Designing a small binder for an EthD domain protein

An asparagine on one of the target's helices marks the heart of this site, amid charged side chains and next to a stretch of strand. The target is an EthD domain-containing protein from an Actinomycetes bacterium, and the binder is a helical miniprotein of 75 residues.

Target sequence: MICFLSARRLKPGAFDDFRRAWEPERWPPEAIRAYHLSSPDDENLVVSFGLYEGGLADRERIRDGHGDDAGRLNRIADHVEETLLEGVFEVVEEVEPAGA

Starting binder: HELTPEERAELRAALEVKLPELEAAIEAGNMSDDVKESFADAVAAFEAGELKKALQYYKNVARFVIPGYDPNNFF

Backbone model:
């Protein structure tokens, strides 16, 4: 399982425009779930991540499965003041709480 | 964060080198219309003095053009 994650500070009031630009053209079959997280300490701070079946060796194929291109990245960037972190991560442990 | 005058001068000088290099790589690679149009937008931002925007557009294009490009690098 791998995770594509970005932590971004958006331009003031830009979440709805960011969310529309962020929407991928398609979802690859490996896609499990995606999240956008907000912060109570900074209303423009957004952490976005998606979880995918597969390993790090699959990351380029999985990324391409969204229809990503330079234009989409630029449209997202137009709503972003600063990118704090961007990366692909391997899920090294899943923790199941009791009763999950 | 806002650039100091020194940081702006350094970024402008770097982009004056990097944009022609990326252009040559795009032409040599016979890249897609998306890459070419997005590169033109990076140049337009640079010519308008929007240097942080131009840098971000450069990175977004470079990751599809330059093998092994790491968008987390400083430039």
């Amino acid at each position: 399982m791998i995770c594509f994650l970005s932590a971004r500070r958006l331009k003031p009031g830009a979440f709805d425009d960011f969310r529309r630009a962020w929407e991928p053209e398609r979802w690859p079959p490996e896609a499990i779930r995606a999240y956008h997280l907000s912060s109570p300490d900074d209303e423009n701070l957004v952490v976005s991540f998606g979880l995918y079946e597969g390993g790090l060796a699959d990351r380029e194929r999985i990324r391409d499965g969204h229809g990503d291109d330079a234009g989409r990245l630029n449209r997202i960037a137009d709503h972003v003041e600063e990118t704090l972190l961007e990366g692909v991560f391997e899920v090294v442990e899943e923790v199941e709480p009791a009763g999950a | 964060h806002e650039l100091t005058p020194e940081e702006r001068a350094e970024l402008r000088a770097a982009l004056e080198v990097k944009l022609p290099e990326l252009e040559a790589a795009i032409e040599a690679g016979n890249m897609s219309d998306d890459v070419k149009e997005s590169f033109a937008d990076a140049v337009a931002a640079f010519e308008a003095g929007e240097l942080k925007k131009a840098l971000q557009y450069y990175k977004n294009v470079a990751r599809f053009v330059i093998p092994g490009y790491d968008p987390n690098n400083f430039f």

Nothing here is measured: the structures are predictions, and each effect comes from comparing how the modelled interfaces are rated.

That asparagine is target Asn74. The binder's second helix meets the target around Ala70 and Gly71, while its third reaches Leu73, Asn74, Asp78 and Glu86. Mutations always belong to the binder. Each mutant is made from and compared with the template, the best design so far, which begins as the starting binder.

Mutant 1. What happens when Asp34Tyr in the second helix joins Phe64Trp in the third? Result: The mutant ranks far lower, with no reliable binding mode. In the template, Asp34 hydrogen bonds to the backbone of target Ala70 and Gly71, and Phe64 rests against target Asp68, Asp69, Ala70 and Leu73. Either larger ring may crowd this patch.

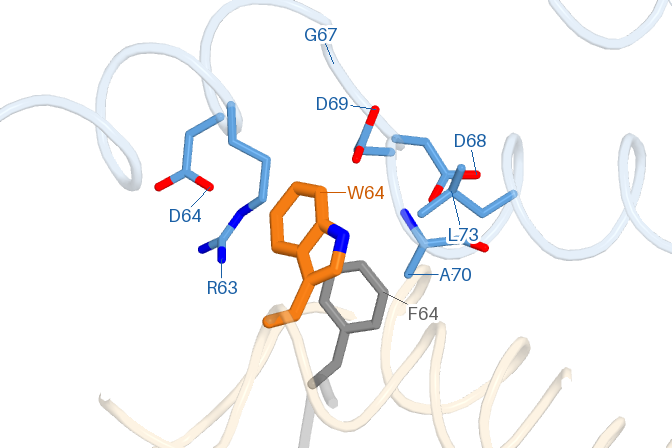
Phe64Trp near target Asp69, Ala70 and Leu73, with the old side chain gray, the new one orange and target residues blue. Throughout, dashed lines are the polar contacts of just the one model drawn; the text follows the consensus of the predictions, so the two can differ.

Mutant 2. How does the binder fare with Asp34Ala and Tyr57Phe? Result: The pair brings a large predicted loss, and the complex cannot be modelled with confidence. Alanine cannot make Asp34's hydrogen bonds, and phenylalanine lacks the hydroxyl that Tyr57 offers to target Asp78. Either omission could matter more than the relief of moving Asp34's charge away from target Asp69.

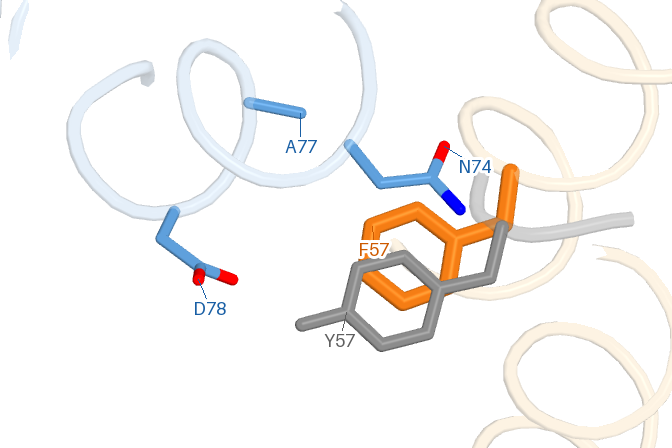
Tyr57Phe beside target Asn74, Ala77 and Asp78.

Mutant 3. What follows from Tyr57Ser and Phe64Arg, both in the third helix? Result: They are predicted to be strongly deleterious, leaving the binder's placement uncertain. Serine keeps a hydroxyl but is probably too short to cover target Asn74 and reach Asp78. Arginine might suit the aspartates near binder position 64, but it replaces the ring lying against target Ala70 and Leu73.

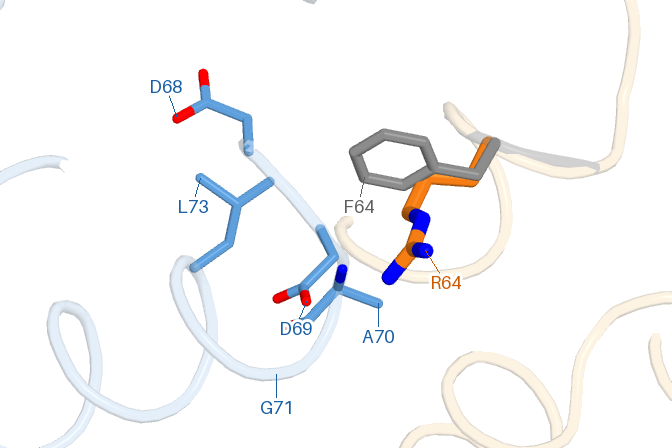
Phe64Arg, overlaid on the template's pose, near target Asp68, Asp69 and Leu73.

Mutant 4. What is the effect of Gln56Lys, Tyr57Leu and Phe64Val? Result: The trio is computed to be highly unfavorable, and no dependable pose emerges. Gln56 only grazes target Ala77, so suspicion falls on the two lost rings. Leucine and valine are hydrophobic but shorter, and leucine cannot hydrogen bond to target Asp78.

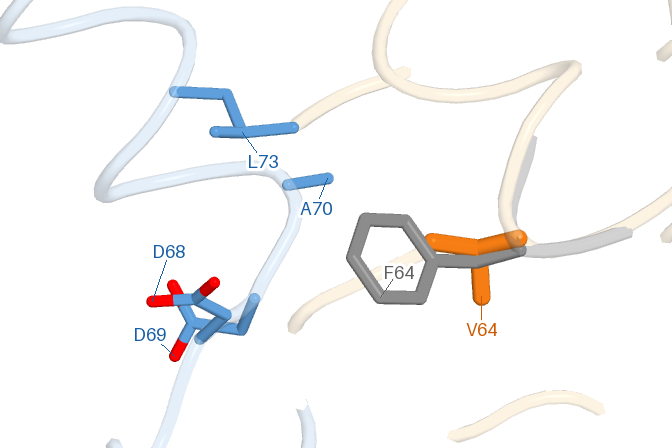
Phe64Val, set onto the template's pose, near target Asp69, Ala70 and Leu73.

Mutant 5. How do Ser38Ala, Leu55Lys and Asn72Gln compare with the template? Result: The mutant ranks higher and becomes the new template. Ala38 still lies against target Ala70, without serine's hydrogen bond to the Gly71 backbone. In the binder's final loop, Gln72 trades a hydrogen bond with the target Glu86 backbone for contact with Leu85. Position 55 stays off the interface.

Elsewhere, binder Gln56 gains a hydrogen bond to target Thr83, while binder Lys59 forms a salt bridge with target Glu86 and binder Pro71 leans on it. A closer fit along the strand may explain the gain, though no single mutation can be credited.

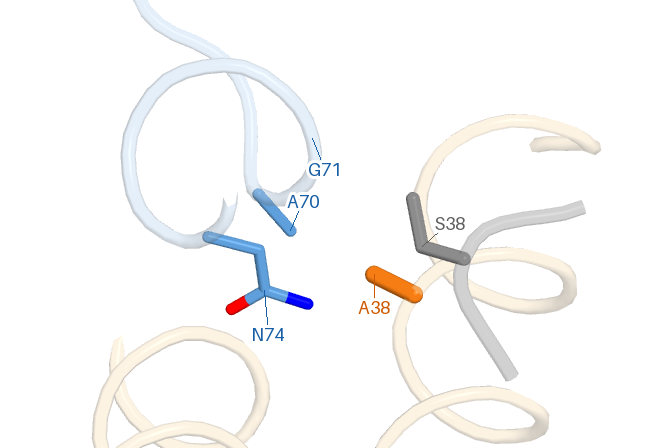
Ser38Ala beside target Ala70, Gly71 and Asn74.

Mutant 6. What do Glu21Gln in the first helix and Asp41Glu in the second do? Result: They give a predicted gain, and both are carried forward. Asp41 only brushes target Asn74, whereas Glu41, one carbon longer, forms a salt bridge with target Arg75. That reach is the likelier cause, since position 21 has no lasting contact before or after.

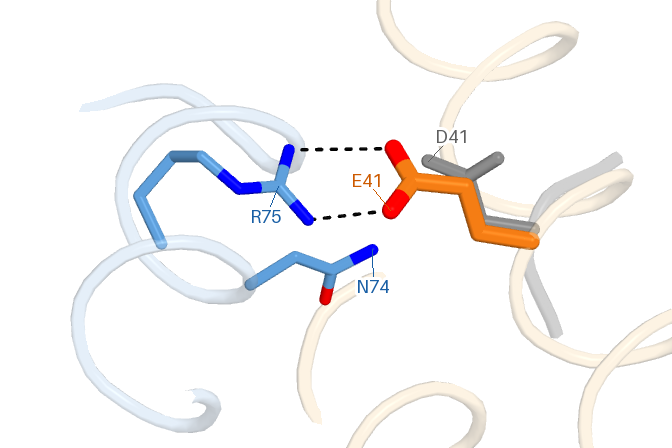
Asp41Glu with target Asn74 and Arg75.

Mutant 7. Where does Tyr57Leu with Gln72Glu rank? Result: It ranks far lower. Leu57 still touches target Asn74 but loses tyrosine's contact with Ala77 and hydrogen bond to Asp78. In this template, Gln72 touches target Leu85 and hydrogen bonds to the Glu86 backbone; Glu72 moves to Gly87, perhaps repelled by the acidic Glu86. Binder Asp34 also loses its backbone hydrogen bonds, and a new salt bridge from binder Lys52 to target Glu82 does not compensate.

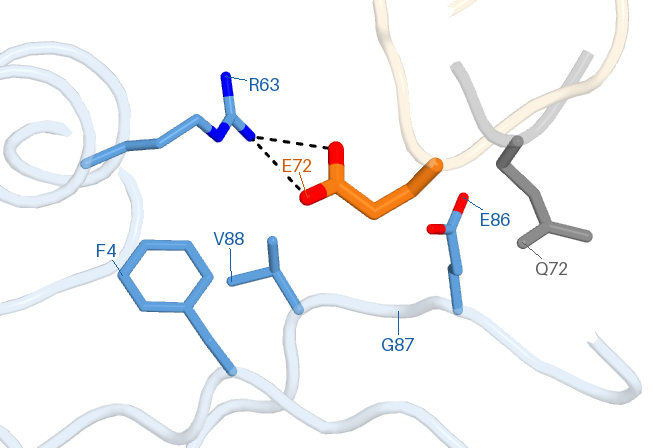
Gln72Glu, with the old binder laid onto the new pose, near target Glu86, Gly87 and Val88.

Mutant 8. What comes of Ala38Phe and Gln56Tyr? Result: The combination is predicted to be very harmful, and the model finds no convincing arrangement. Ala38 sits directly against target Ala70, where a phenyl ring probably has no room. Tyrosine may also disrupt the hydrogen bond from binder position 56 to target Thr83.

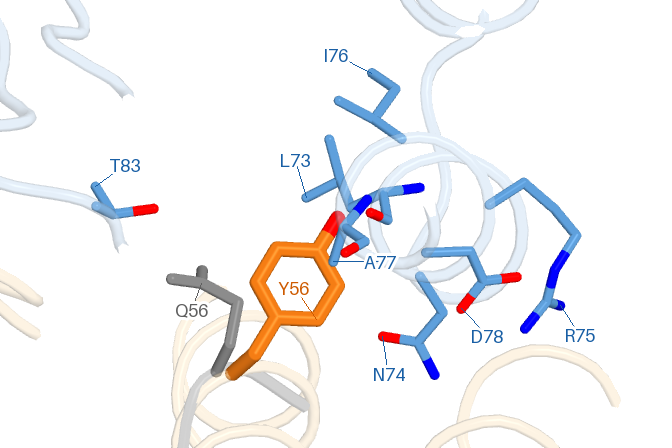
Gln56Tyr, placed on the template's pose, near target Ala77, Asp78 and Thr83.

Mutant 9. How does the design respond to Lys52Glu and Pro71Ala? Result: The pair is computed to be unfavorable. Lys52 skims target Glu81 and Glu82, but Glu52, which shares their charge, stays away. Ala71 loses proline's contact with target Glu86 and may loosen the loop. Binder Gln56 also lets go of target Thr83, suggesting a poorer fit along the strand.

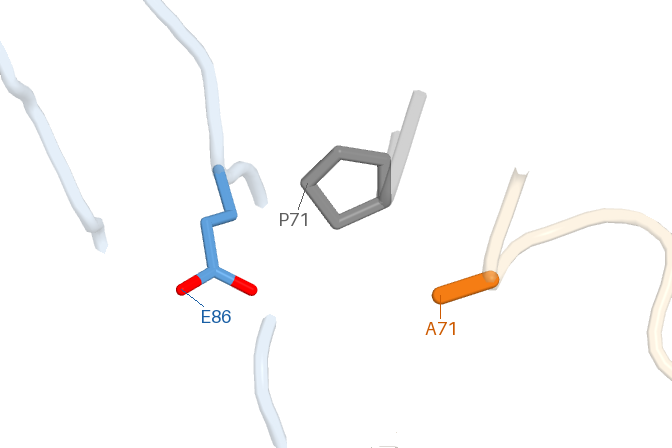
Pro71Ala next to target Glu86.

Mutant 10. What happens with His1Ser and Phe74Asp, near opposite ends of the binder? Result: They are predicted to be beneficial, and this mutant takes over as template. Ser1 drops the hydrogen bond between the His1 backbone and target Glu82, and binder position 74 has no regular contact in either form. The backbone of binder Arg63 gains a hydrogen bond to the target's own Arg63, but the contacts do not clearly explain the gain.

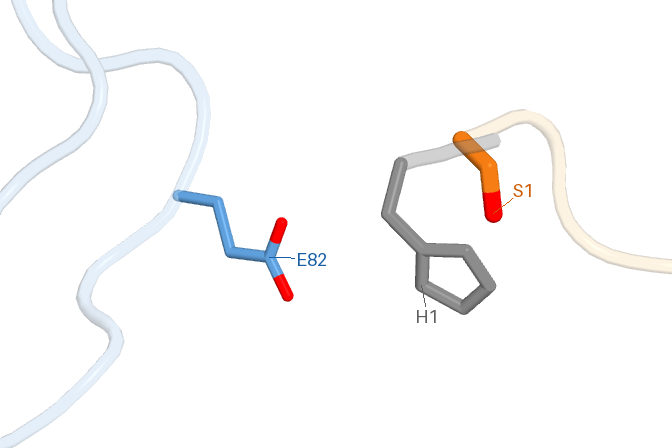
His1Ser near target Glu82.

Mutant 11. What is the outcome of Ala38Ile with Lys52Thr? Result: A large predicted loss follows, with no trustworthy pose. Ala38 fits against target Ala70, close enough for its backbone to hydrogen bond to Asn74, so branched isoleucine may force the helices apart. Lys52 has only a glancing contact with target Glu81, though its replacement could contribute.

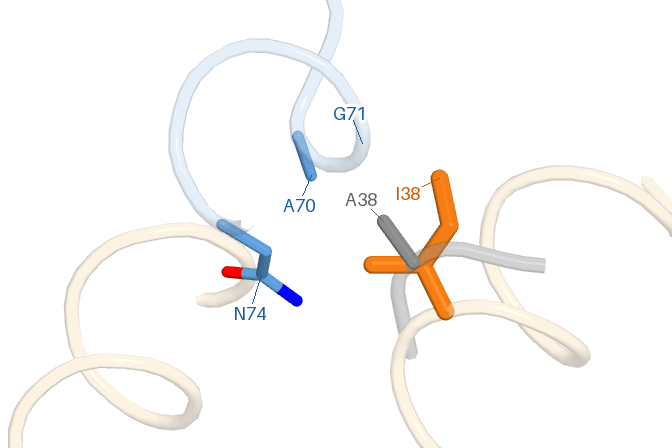
Ala38Ile beside target Ala70, Gly71 and Asn74.

Mutant 12. How do Glu10Lys in the first helix and Met31Tyr in a loop affect the design? Result: They are predicted to be neutral, and the template stays. Neither position engages the target before or after. The salt bridge between binder Lys59 and target Glu86 disappears, suggesting that it is dispensable here.

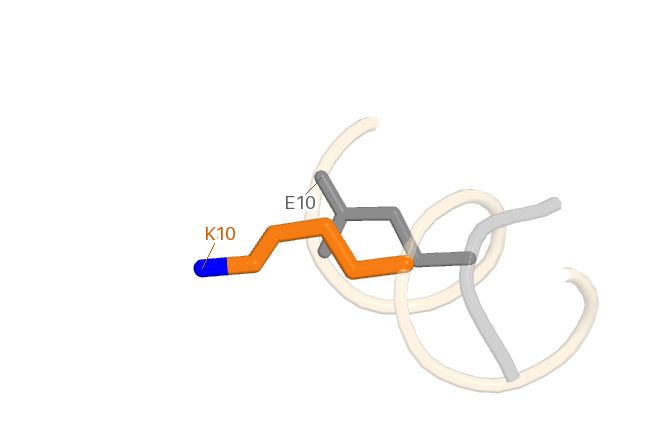
Glu10Lys, with no target residue close enough to be drawn.

Mutant 13. What about Ala9Val, Glu23Arg and Arg63Ile? Result: Together they are predicted to be harmless but bring no gain, so none is kept. Positions 9 and 23 remain clear of the target. Ile63 gives up arginine's salt bridge with target Glu86, contact with Leu73 and backbone hydrogen bond, and rests against target Arg63 instead. Removing a positive charge near that arginine may offset the losses.

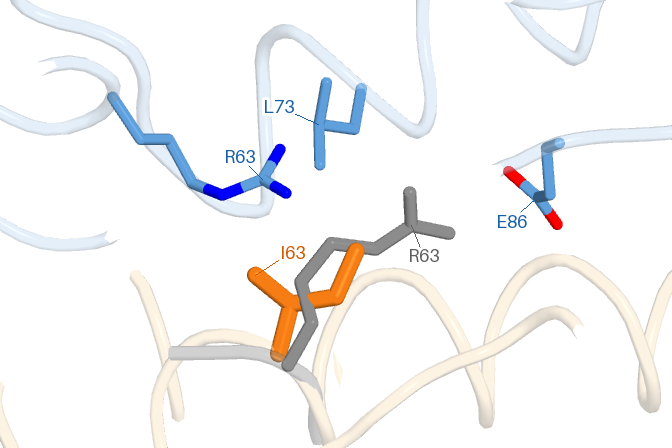
Arg63Ile among target Arg63, Leu73 and Glu86.

Mutant 14. How does Glu41Gln with Pro71His compare? Result: The mutant ranks lower. Uncharged Gln41 hydrogen bonds to target Asn74 in place of the salt bridge with Arg75, and His71 only brushes target Glu86, where proline made fuller contact. Binder Lys59 loses its salt bridge, and the two Arg63 side chains bring like charges close. Either mutation could be responsible.

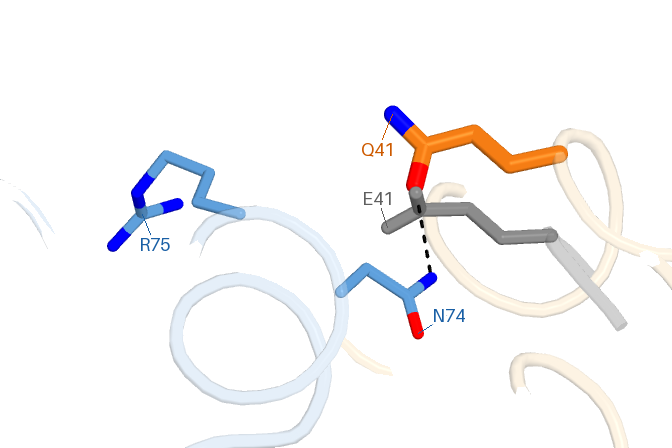
Glu41Gln with target Asn74 and Arg75.

Mutant 15. What do Tyr57Arg, Arg63Trp and Pro67Leu do together? Result: They are computed to be strongly unfavorable, and the binder finds no settled position. Arginine could in principle pair with target Asp78, but it lacks the ring that covers Asn74. Pro67 has no steady contact to lose, and position 63 tolerates isoleucine, so losing Tyr57 is a plausible cause, as is tryptophan's bulk.

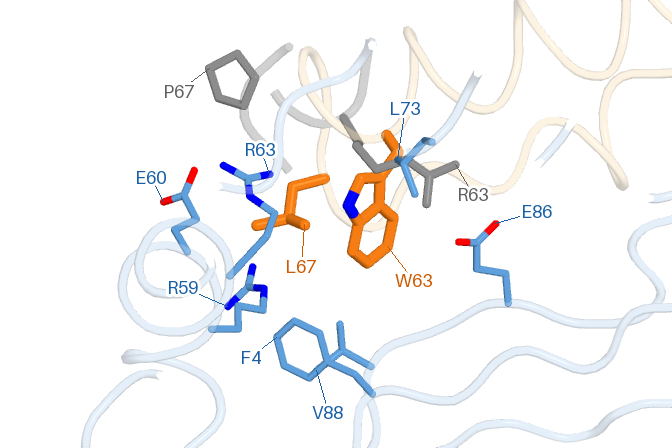
Arg63Trp and Pro67Leu near target Arg63, Leu73 and Glu86.

Mutant 16. Where do Lys52Met, Asn60Ala and Gln72Tyr leave the design? Result: It ranks far lower, with its docking in doubt. Asn60 touches target Leu73 and hydrogen bonds to both that residue's backbone and Asn74, bonds that alanine cannot make. Tyr72 replaces the amide that meets the target Glu86 backbone, and Met52 removes a positive charge near target Glu81. Their shares cannot be separated.

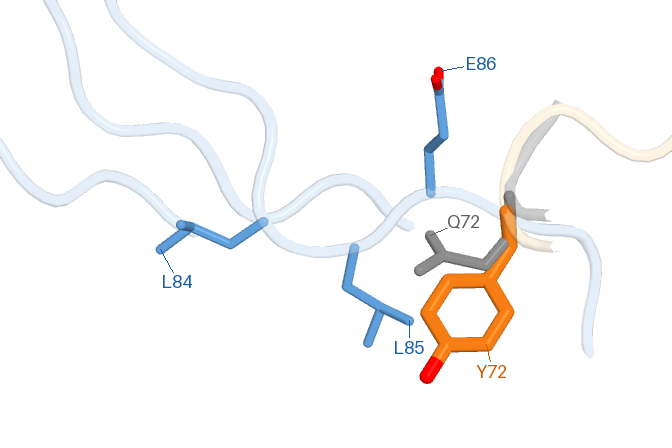
Gln72Tyr, overlaid on the template's pose, near target Leu84, Leu85 and Glu86.

Mutant 17. What is the effect of Ala38Thr and Gln72Asp? Result: The pair is predicted to be deleterious. Thr38 touches target Ala70 and Gly71 and hydrogen bonds to the Gly71 backbone, but alanine's backbone bond to Asn74 is gone. Asp72 loses target Leu85 and only grazes Glu86, whose salt bridges with binder Lys59 and Arg63 vanish. A short acid probably suits this acidic strand poorly.

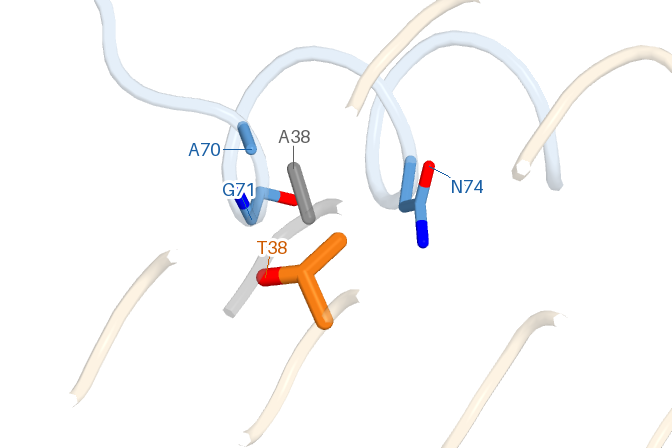
Ala38Thr beside target Ala70, Gly71 and Asn74.

The best design overall is mutant 10, which carries His1Ser, Glu21Gln, Ser38Ala, Asp41Glu, Leu55Lys, Asn72Gln and Phe74Asp. It ranks far higher than the starting binder, and its interface is predicted with confidence.

Final binder: SELTPEERAELRAALEVKLPQLEAAIEAGNMSDDVKEAFAEAVAAFEAGELKKAKQYYKNVARFVIPGYDPQNDF

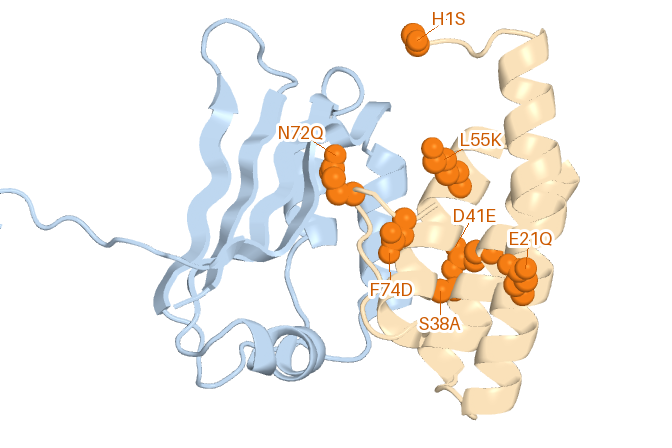
The final complex, with the target pale blue, the binder pale orange and side chains that differ from the start as orange spheres.

What does this target want from a binder? Because mutations always come in groups, each preference is an inference. On the third helix, the predictions favor Tyr57 to cover target Asn74 and bond to Asp78, Asn60 to bond to the Leu73 backbone and Asn74, and Phe64 against Ala70 and Leu73. On the second, they favor Asp34 for the backbone of target Ala70 and Gly71, a small residue such as alanine at 38, and glutamate at 41 to reach target Arg75. In the loop, they favor Pro71 against target Glu86 and an uncharged glutamine at 72 for Leu85 and the Glu86 backbone. The salt bridges from binder Lys59 and Arg63 appear individually less important.

The predictions argue against replacing binder Asp34, Tyr57, Asn60, Phe64 or Pro71, and against bulky or branched side chains at 38, an acid at 72 or an uncharged glutamine at 41.